# Side-chain changes in an antibody Fv modelled against a DNA polymerase V subunit

The site posed a mixed chemical problem: acidic and basic side chains lay close to hydrophobic ones, among strands and loops whose backbone also offered hydrogen bonds. A binder had to accommodate all of these within one surface. The target was the autoproteolytic subunit of translesion error-prone DNA polymerase V from Xanthomonadaceae, and the binder was an antibody Fv. All structures and binding effects described here were computed, not measured.

Target sequence: MNMRVACGFPSPAEDFQSGPMSLTDLVVRNPTATFYATAEGESMEGFDIHDGDTLVLDRSIDAQDGDICLVVWDGGLLVKQLYARQGTVRLLSGHPDHPPIELGDGEELHVWGVVTWSFRKHFKRKA

Starting design: VH: EVQLVESGGGLVQPGGSLRLSCAASGFTFSHPDDHWVRQAPGKGLEWVGWIDPKKGDTNYADSVKGRFTISADTSKNTAYLQMNSLRAEDTAVYYCARYEFEIINNIIRLHKRNYWGQGTLVTVSS VL: DIQMTQSPSSLSASVGDRVTITCRASQDIYGMLAWYQQKPGKAPKLLIYSADRLQSGVPSRFSGSGSGTDFTLTISSLQPEDFATYYCQQRYDEPWTFGQGTKVEIK

Backbone model:
């Protein structure tokens, strides 16, 4: 069910009703290239990605400037926004405690996958 | 070897138009970004704008926004600066500069060189 | 726009002297600063990028340092060919603004 709900003031249900939807149909563009990861830490809160969020990754997407990506950098995996323009390459977090990382001449960056969606679970008591 | 050659400079009256070209020769990479920088006589450097030829993204300094347009023809390996509504303060040597990086299979590589042309003089006077 | 303020605007020095040029940004630029050398009638030449990284082919007497808003270009032993005007440029946010330039004259 795909509904639009205004925070703070309820609207009549018919304004928000839509047909049934599969989560797979919504988020999976290329099944063989789709992967999931759990976000850890606070560095991407500037992009509304929080600790414990589920990320949907698509390895078939060619990364472009502005994409949120899972990258291989300095022996580790990071979730960052790619800045790739004007002949410079940077990894941005949007968080003041995590300054931009800039690639130097001759360095390589491997974009493992592009983040297309994030999901946050709010219901935590036993089901 | 990679070389950048600007052309199209000259004398033009205020309110006139002029198109500069920046032709690259030699080996090129998949993501060349072209920048324009100008220098008024006896003055410092001023960034004018840039283009990403593949995406068509551009941006301009406030001093030229709305009057100048940067474009590119990747098949000719050439960038253009269209200058309209020219003013006396647009008188300058105009340089093109190219910065390149490479994306292949989501591996991004910076190249060790940036390139500048020799500059072309634009004089705006009545 | 991020303003870049260089000092001094000019200086005179002898061959072999240590020369220091400073550049201050109006806000944090996270080390995304370049230094250029320009000789009369020539295009600018990149010396330093990312505040302290030496461009390939640039002599090791040139070095850069600094962080936050304050940056320095140092020439450890000035040579006759170093007569030029030097510019800093921030590459953090568009427009990529330049400092006003520093003219180095050799006596």
């Amino acid at each position: 069910m795909n509904m639009r709900v205004a925070c703070g003031f309820p609207s009549p249900a018919e304004d928000f009703q839509s047909g049934p939807m599969s989560l797979t149909d919504l988020v999976v563009r290329n099944p063989t290239a789709t992967f999931y990861a759990t976000a850890e830490g606070e560095s991407m809160e500037g992009f509304d990605i929080h600790d414990g969020d589920t990320l949907v990754l698509d390895r078939s997407i060619d990364a472009q400037d502005g994409d949120i990506c899972l990258v291989v950098w300095d022996g580790g995996l990071l979730v960052k926004q790619l800045y790739a323009r004007q002949g410079t390459v940077r990894l941005l977090s949007g968080h003041p405690d995590h300054p931009p990382i800039e690639l130097g001449d001759g360095e390589e960056l491997h974009v493992w996958g592009v983040v297309t969606w994030s999901f946050r679970k709010h219901f935590k008591r036993k089901a | 070897e990679v070389q950048l050659v600007e052309s199209g400079g000259g004398l033009v009256q205020p309110g006139g138009s002029l198109r500069l070209s920046c032709a690259a020769s030699g080996f090129t990479f998949s993501h060349p970004d072209d920048h324009w920088v100008r220098q008024a006589p006896g003055k410092g450097l001023e960034w004018v704008g840039w283009i990403d030829p593949k995406k068509g993204d551009t941006n301009y300094a406030d001093s030229v926004k709305g009057r100048f347009t940067i474009s590119a023809d990747t098949s000719k390996n050439t960038a253009y600066l269209q200058m309209n509504s020219l003013r006396a303060e647009d008188t300058a040597v105009y340089y093109c500069a190219r910065y390149e990086f490479e994306i292949i299979n989501n591996i991004i590589r910076l190249h060790k060189r940036n390139y500048w042309g020799q500059g072309t003089l634009v004089t705006v006077s009545s | 726009d991020i303003q870049m303020t260089q000092s001094p605007s000019s200086l005179s020095a002898s061959v072999g002297d240590r020369v220091t040029i400073t550049c201050r940004a109006s806000q944090d630029i996270y080390g995304m600063l370049a230094w250029y050398q320009q000789k009369p009638g020539k295009a600018p030449k990149l010396l330093i990028y990312s505040a302290d990284r030496l461009q390939s082919g640039v002599p090791s007497r040139f070095s850069g340092s600094g962080s936050g808003t304050d940056f320095t270009l140092t020439i450890s032993s000035l040579q006759p060919e170093d007569f030029a005007t030097y510019y800093c440029q921030q590459r953090y946010d568009e427009p990529w603004t330049f400092g006003q330039g520093t003219k180095v004259e050799i006596k």

Residues were numbered sequentially along each chain, not by an antibody convention. Each trial was compared with the parent, the best design up to that point.

## 1. Light-chain R53S

Light-chain R53S, in CDR-L2, was predicted to diminish binding. Arg53 had formed a salt bridge with target Glu107 and rested against target Gly104, whereas serine made no persistent contact. The short, neutral side chain probably could not replace a long cation beside this acidic stretch. The parent was kept.

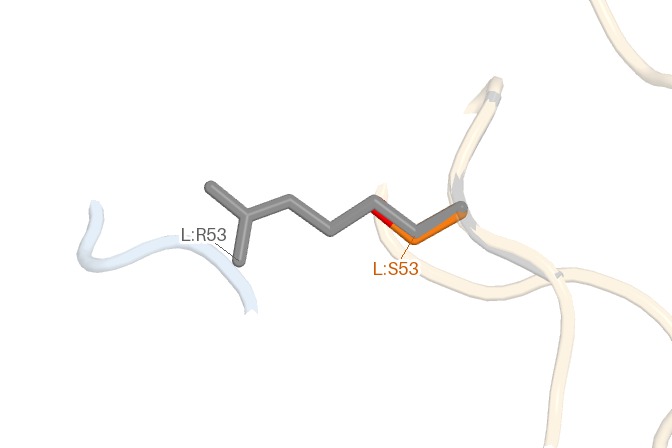
Light-chain R53S, with the old binder laid onto the new pose, the old side chain in gray and the new in orange; target residues, blue in close-ups, are too distant to be drawn here. In every panel, a dashed line is a polar contact in that particular model; a bond that most other predictions lack is treated as absent in the text.

## 2. Heavy-chain N106E

Heavy-chain N106E, in CDR-H3, was predicted to be severely damaging and was discarded. Asn106 had hydrogen-bonded to the backbone of target Ile61 and Ala63 and paired its own backbone with target Val111. The variant could not be placed reliably on the target. Glutamate is longer and lacks the amide's hydrogen-bond donor, so it plausibly fitted this backbone-lined site poorly.

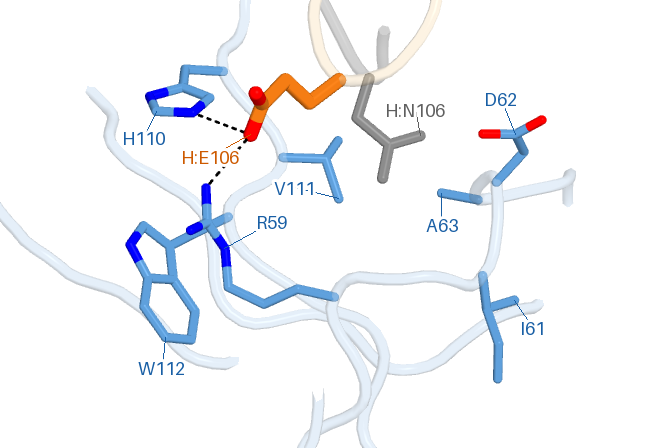
Heavy-chain N106E near target Ile61, Asp62, Ala63 and Val111.

## 3. Light-chain R91K

Light-chain R91K, in CDR-L3, was predicted to boost binding and was carried forward. Both residues hydrogen-bonded to target Arg90 through their backbone. Elsewhere, heavy-chain Leu110 gained a backbone pairing with target Glu107, while some contacts with target Gln86 and Gly87 disappeared. These mixed shifts did not clearly explain the gain.

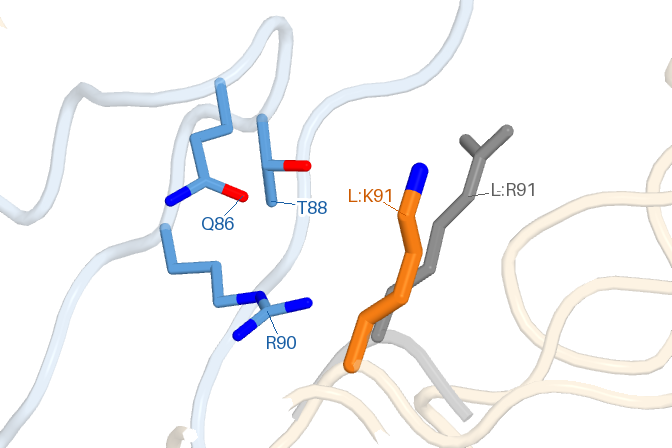
Light-chain R91K beside target Gln86, Thr88 and Arg90.

## 4. Heavy-chain N106V

Heavy-chain N106V was predicted to diminish binding sharply, and the parent stood. No dependable model of the complex emerged to replace the one in which Asn106 bonded to target Ile61, Ala63 and Val111. Valine is branched and has no polar side-chain group. Together with the glutamate result, this suggested a need for asparagine's compact amide.

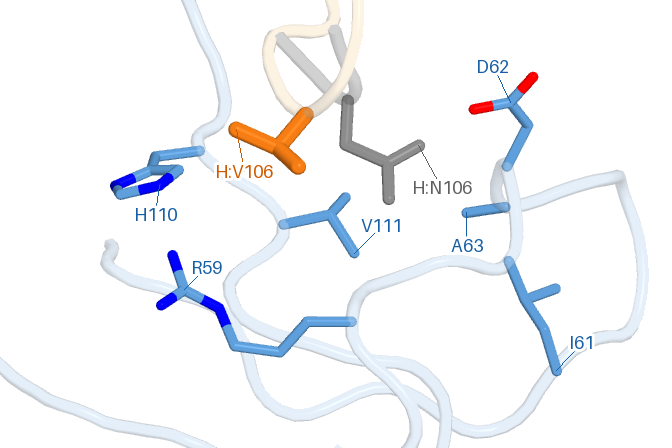
Heavy-chain N106V near target Ile61, Ala63 and Val111.

## 5. Heavy-chain D33R and I107N

Heavy-chain D33R in CDR-H1, combined with I107N in CDR-H3, was predicted to be highly damaging. Asp33 had lain against target Arg85 and Gln86, bonding to the latter's backbone, and Ile107 had contacted target Glu108. The variant's binding geometry was uncertain. A bulky cation near target Arg85 or the loss of isoleucine's packing could have been responsible, but the two were not separated. Neither change was kept.

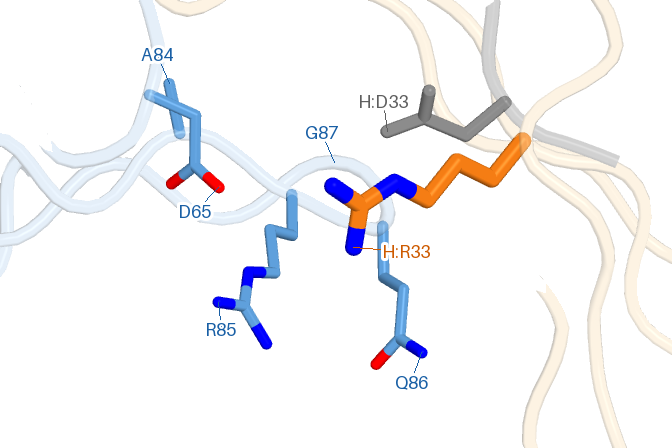
Heavy-chain D33R beside target Arg85, Gln86 and Gly87.

## 6. Light-chain M32Q

A predicted drop in binding followed light-chain M32Q, in CDR-L1, so methionine stayed. Met32 had packed against target Arg90 and Pro100. Glutamine retained the arginine contact and added a hydrogen bond to it, but no longer touched the proline. Nonpolar contact with that ring was apparently worth more than the new bond.

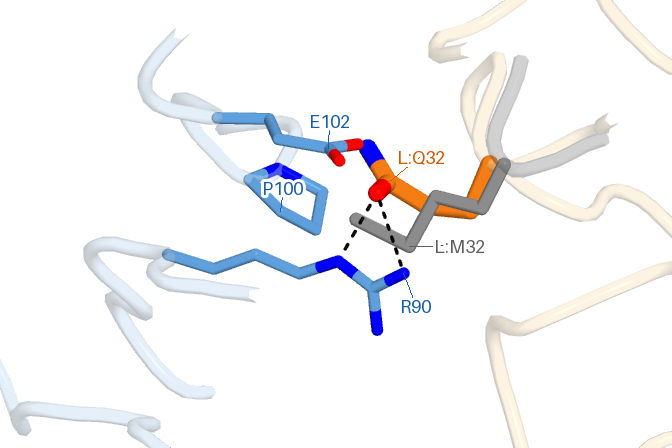
Light-chain M32Q among target Arg90, Pro100 and Glu102.

## 7. Light-chain Y49L

The framework change light-chain Y49L was predicted to be very damaging and was dropped. Tyr49 had covered target Gly104 and hydrogen-bonded to the backbone of target Asp105. With leucine, the binder's position could not be established. Leucine lacks both the hydroxyl and the flat ring, either of which may have mattered against this loop.

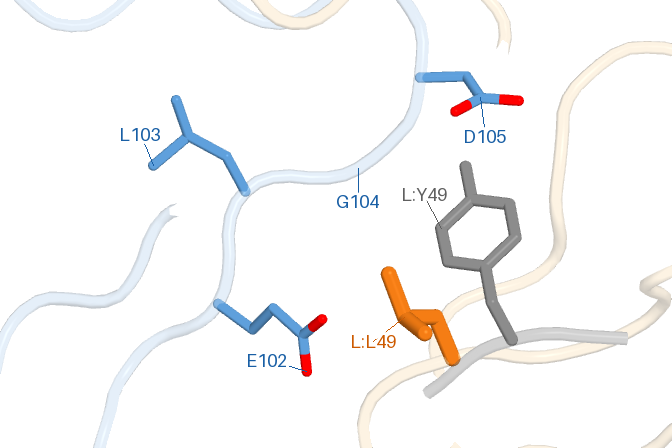
Light-chain Y49L beside the target loop from Glu102 to Asp105.

## 8. Light-chain S50K

Light-chain S50K, in CDR-L2, was predicted to diminish binding greatly, leaving the parent in place. Ser50 had hydrogen-bonded to target Glu102, and the lysine variant yielded no trustworthy arrangement. Although its charge complemented glutamate, lysine was probably too long for a space that serine already spanned.

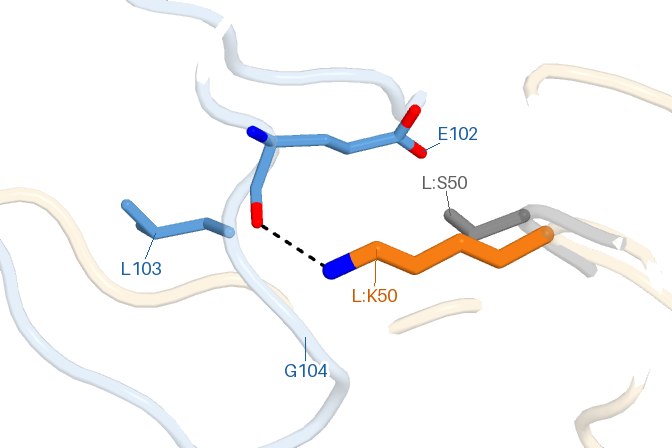
Light-chain S50K near target Glu102, Leu103 and Gly104.

## 9. Heavy-chain I108A and light-chain Y92R

Heavy-chain I108A in CDR-H3 and light-chain Y92R in CDR-L3 were together predicted to be damaging and were not retained. Ile108 had packed against target Leu82, Val89 and Leu109. Alanine kept its backbone pairing and contact with Leu109 but no longer reached the other two. Heavy-chain Leu110 also lost its backbone bonds to target Gly106 and Glu107. Light-chain residue 92 only grazed target Arg90 in either form. An underfilled hydrophobic patch was a likely cause, though neither change was tested alone.

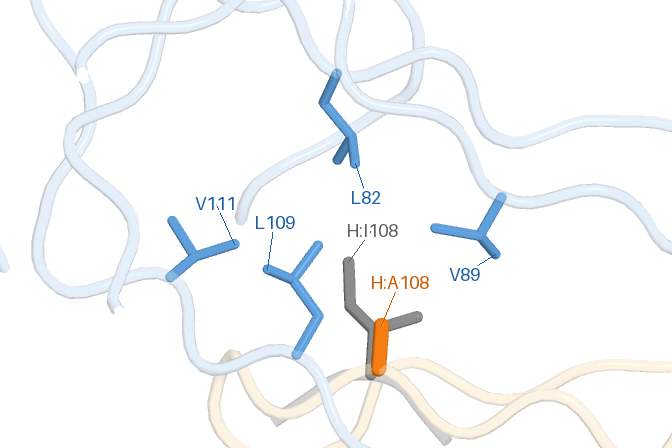
Heavy-chain I108A facing target Leu82, Val89, Leu109 and Val111.

## 10. Heavy-chain K55E

Binding was predicted to diminish with heavy-chain K55E, in CDR-H2, and lysine was kept. Lys55 had hydrogen-bonded to the backbone of target Asp65, whereas glutamate found no stable partner, perhaps because the like charges repelled. Target Arg85 also exchanged its salt bridge with light-chain Glu94 for one with heavy-chain Asp57.

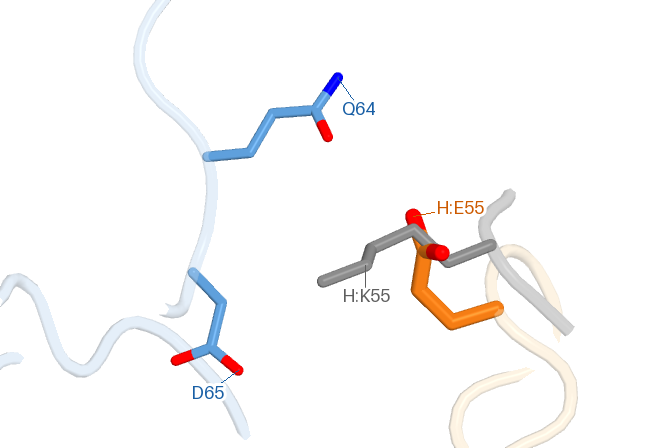
Heavy-chain K55E near target Gln64 and Asp65.

## 11. Heavy-chain K112N and light-chain Y49H

Pairing heavy-chain K112N, in CDR-H3, with light-chain Y49H was predicted to be damaging, and both were set aside. Asn112 preserved the lysine's contacts with target Asp105 but lost its hydrogen bond to the backbone of target Gly87. His49 still covered target Gly104 but lacked tyrosine's bond to the Asp105 backbone. Both shorter side chains thus gave up a polar contact, and the cost could not be assigned to either.

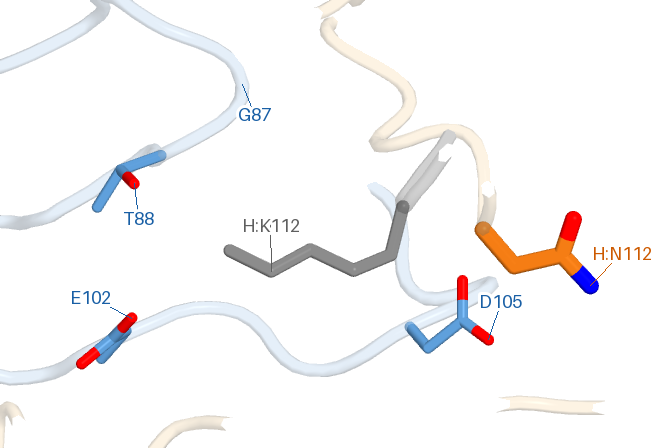
Heavy-chain K112N with target Gly87, Thr88, Glu102 and Asp105.

## 12. Heavy-chain D33A

Heavy-chain D33A was predicted to be strongly advantageous and became the parent. Alanine still touched target Gln86 but gave up aspartate's hydrogen bond to that backbone and its contact with target Arg85. Heavy-chain His35 now packed against Gln86 and bonded to its backbone, and heavy-chain Phe101 regained target Gly87, although some other contacts lapsed. A small, neutral residue may have let this target turn settle closer while avoiding the cost of burying a charge. That reading was also compatible with the poor result of the pair containing D33R.

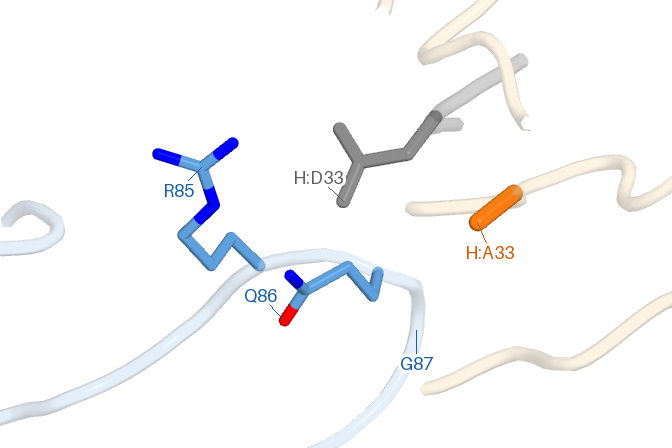
Heavy-chain D33A beside target Arg85, Gln86 and Gly87.

## 13. Heavy-chain N106T and I108V

Heavy-chain N106T with I108V was predicted to diminish binding substantially, and neither was adopted. Thr106 held none of asparagine's contacts. Val108 lost isoleucine's hydrophobic packing and paired its backbone with target Val111 instead of Leu109, suggesting that CDR-H3 had slipped along the target strand. The result agreed with earlier trials at both positions without isolating either change.

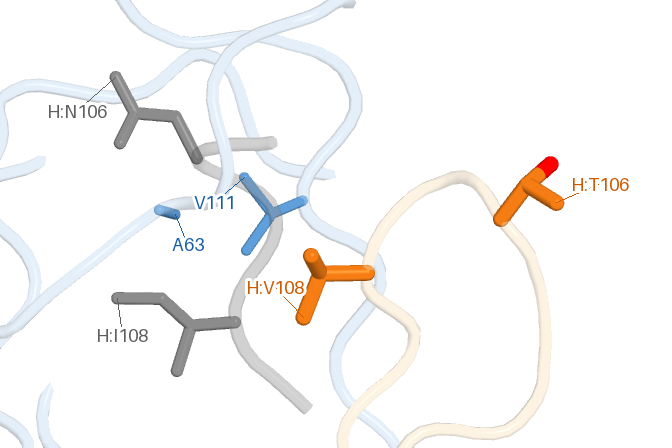
Heavy-chain I108V and N106T near target Ala63 and Val111, with the old binder laid onto the new pose.

## 14. Heavy-chain L110Q and light-chain Y92K

Heavy-chain L110Q in CDR-H3, together with light-chain Y92K, was predicted to boost binding, and both were kept. Gln110 preserved leucine's packing on target Leu103 and Gly104 and its backbone pairing with target Gly106 and Glu107. It added hydrogen bonds to the backbone of target Gly87 and Val89. Lys92 lost tyrosine's backbone bond to target Arg90 and made no lasting contact. Elsewhere, heavy-chain Arg113 and light-chain Gln55 gained hydrogen bonds to target Leu103 and Asp105, respectively, while heavy-chain His35 lost its bond to target Gln86. The added amide offered a plausible explanation, but its contribution was not isolated.

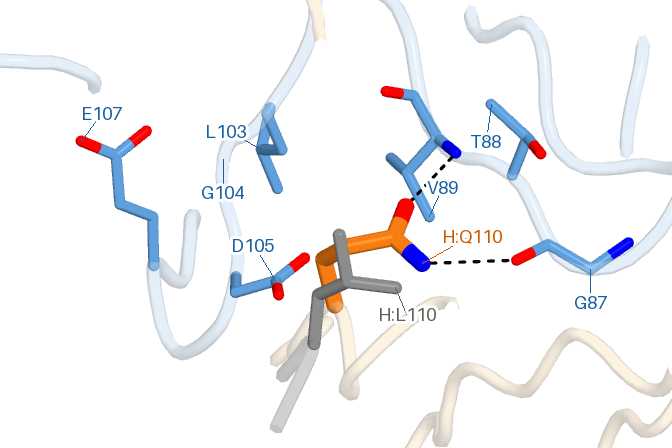
Heavy-chain L110Q among target Gly87, Val89, Leu103, Gly104 and Glu107.

## The resulting design

The best design carried heavy-chain D33A and L110Q with light-chain R91K and Y92K. It was predicted to bind far better than the starting design, and its interface was modelled with confidence.

Final design: VH: EVQLVESGGGLVQPGGSLRLSCAASGFTFSHPADHWVRQAPGKGLEWVGWIDPKKGDTNYADSVKGRFTISADTSKNTAYLQMNSLRAEDTAVYYCARYEFEIINNIIRQHKRNYWGQGTLVTVSS VL: DIQMTQSPSSLSASVGDRVTITCRASQDIYGMLAWYQQKPGKAPKLLIYSADRLQSGVPSRFSGSGSGTDFTLTISSLQPEDFATYYCQQKKDEPWTFGQGTKVEIK

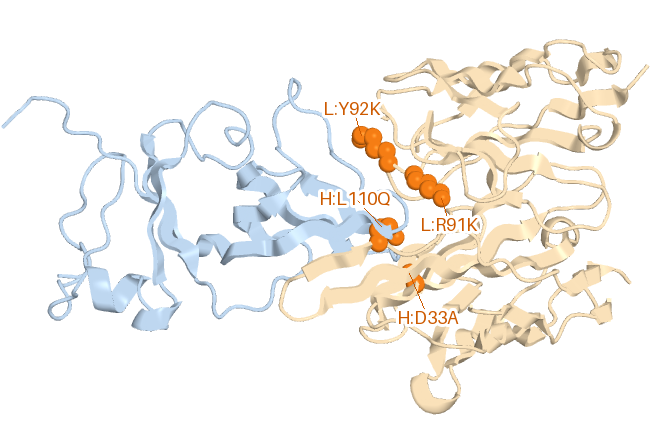
The whole final complex, with the target in pale blue, the binder in pale orange and side chains that differ from the start as orange spheres.

## What the predictions favored

The predictions favored a CDR-H3 paired backbone to backbone with the target strand from Gly106 to Val111. Heavy-chain position 106 needed asparagine's amide beside target Ile61 and Ala63. Trials with paired changes also pointed to isoleucine at heavy-chain 108, filling the patch of target Leu82, Val89 and Leu109, and glutamine at heavy-chain 110, reaching nearby target backbone. Beside target Gln86, heavy-chain 33 did best as a small, neutral residue.

On the light chain, the models preferred nonpolar Met32 against target Pro100, aromatic Tyr49 over target Gly104, small Ser50 at target Glu102, cationic Arg53 at target Glu107, and lysine over arginine at position 91. They disfavored replacing heavy-chain Asn106, placing an acid near target Asp65, and putting a long side chain at light-chain 50, even one of complementary charge. Extra hydrogen bonds appeared most useful where existing packing was preserved.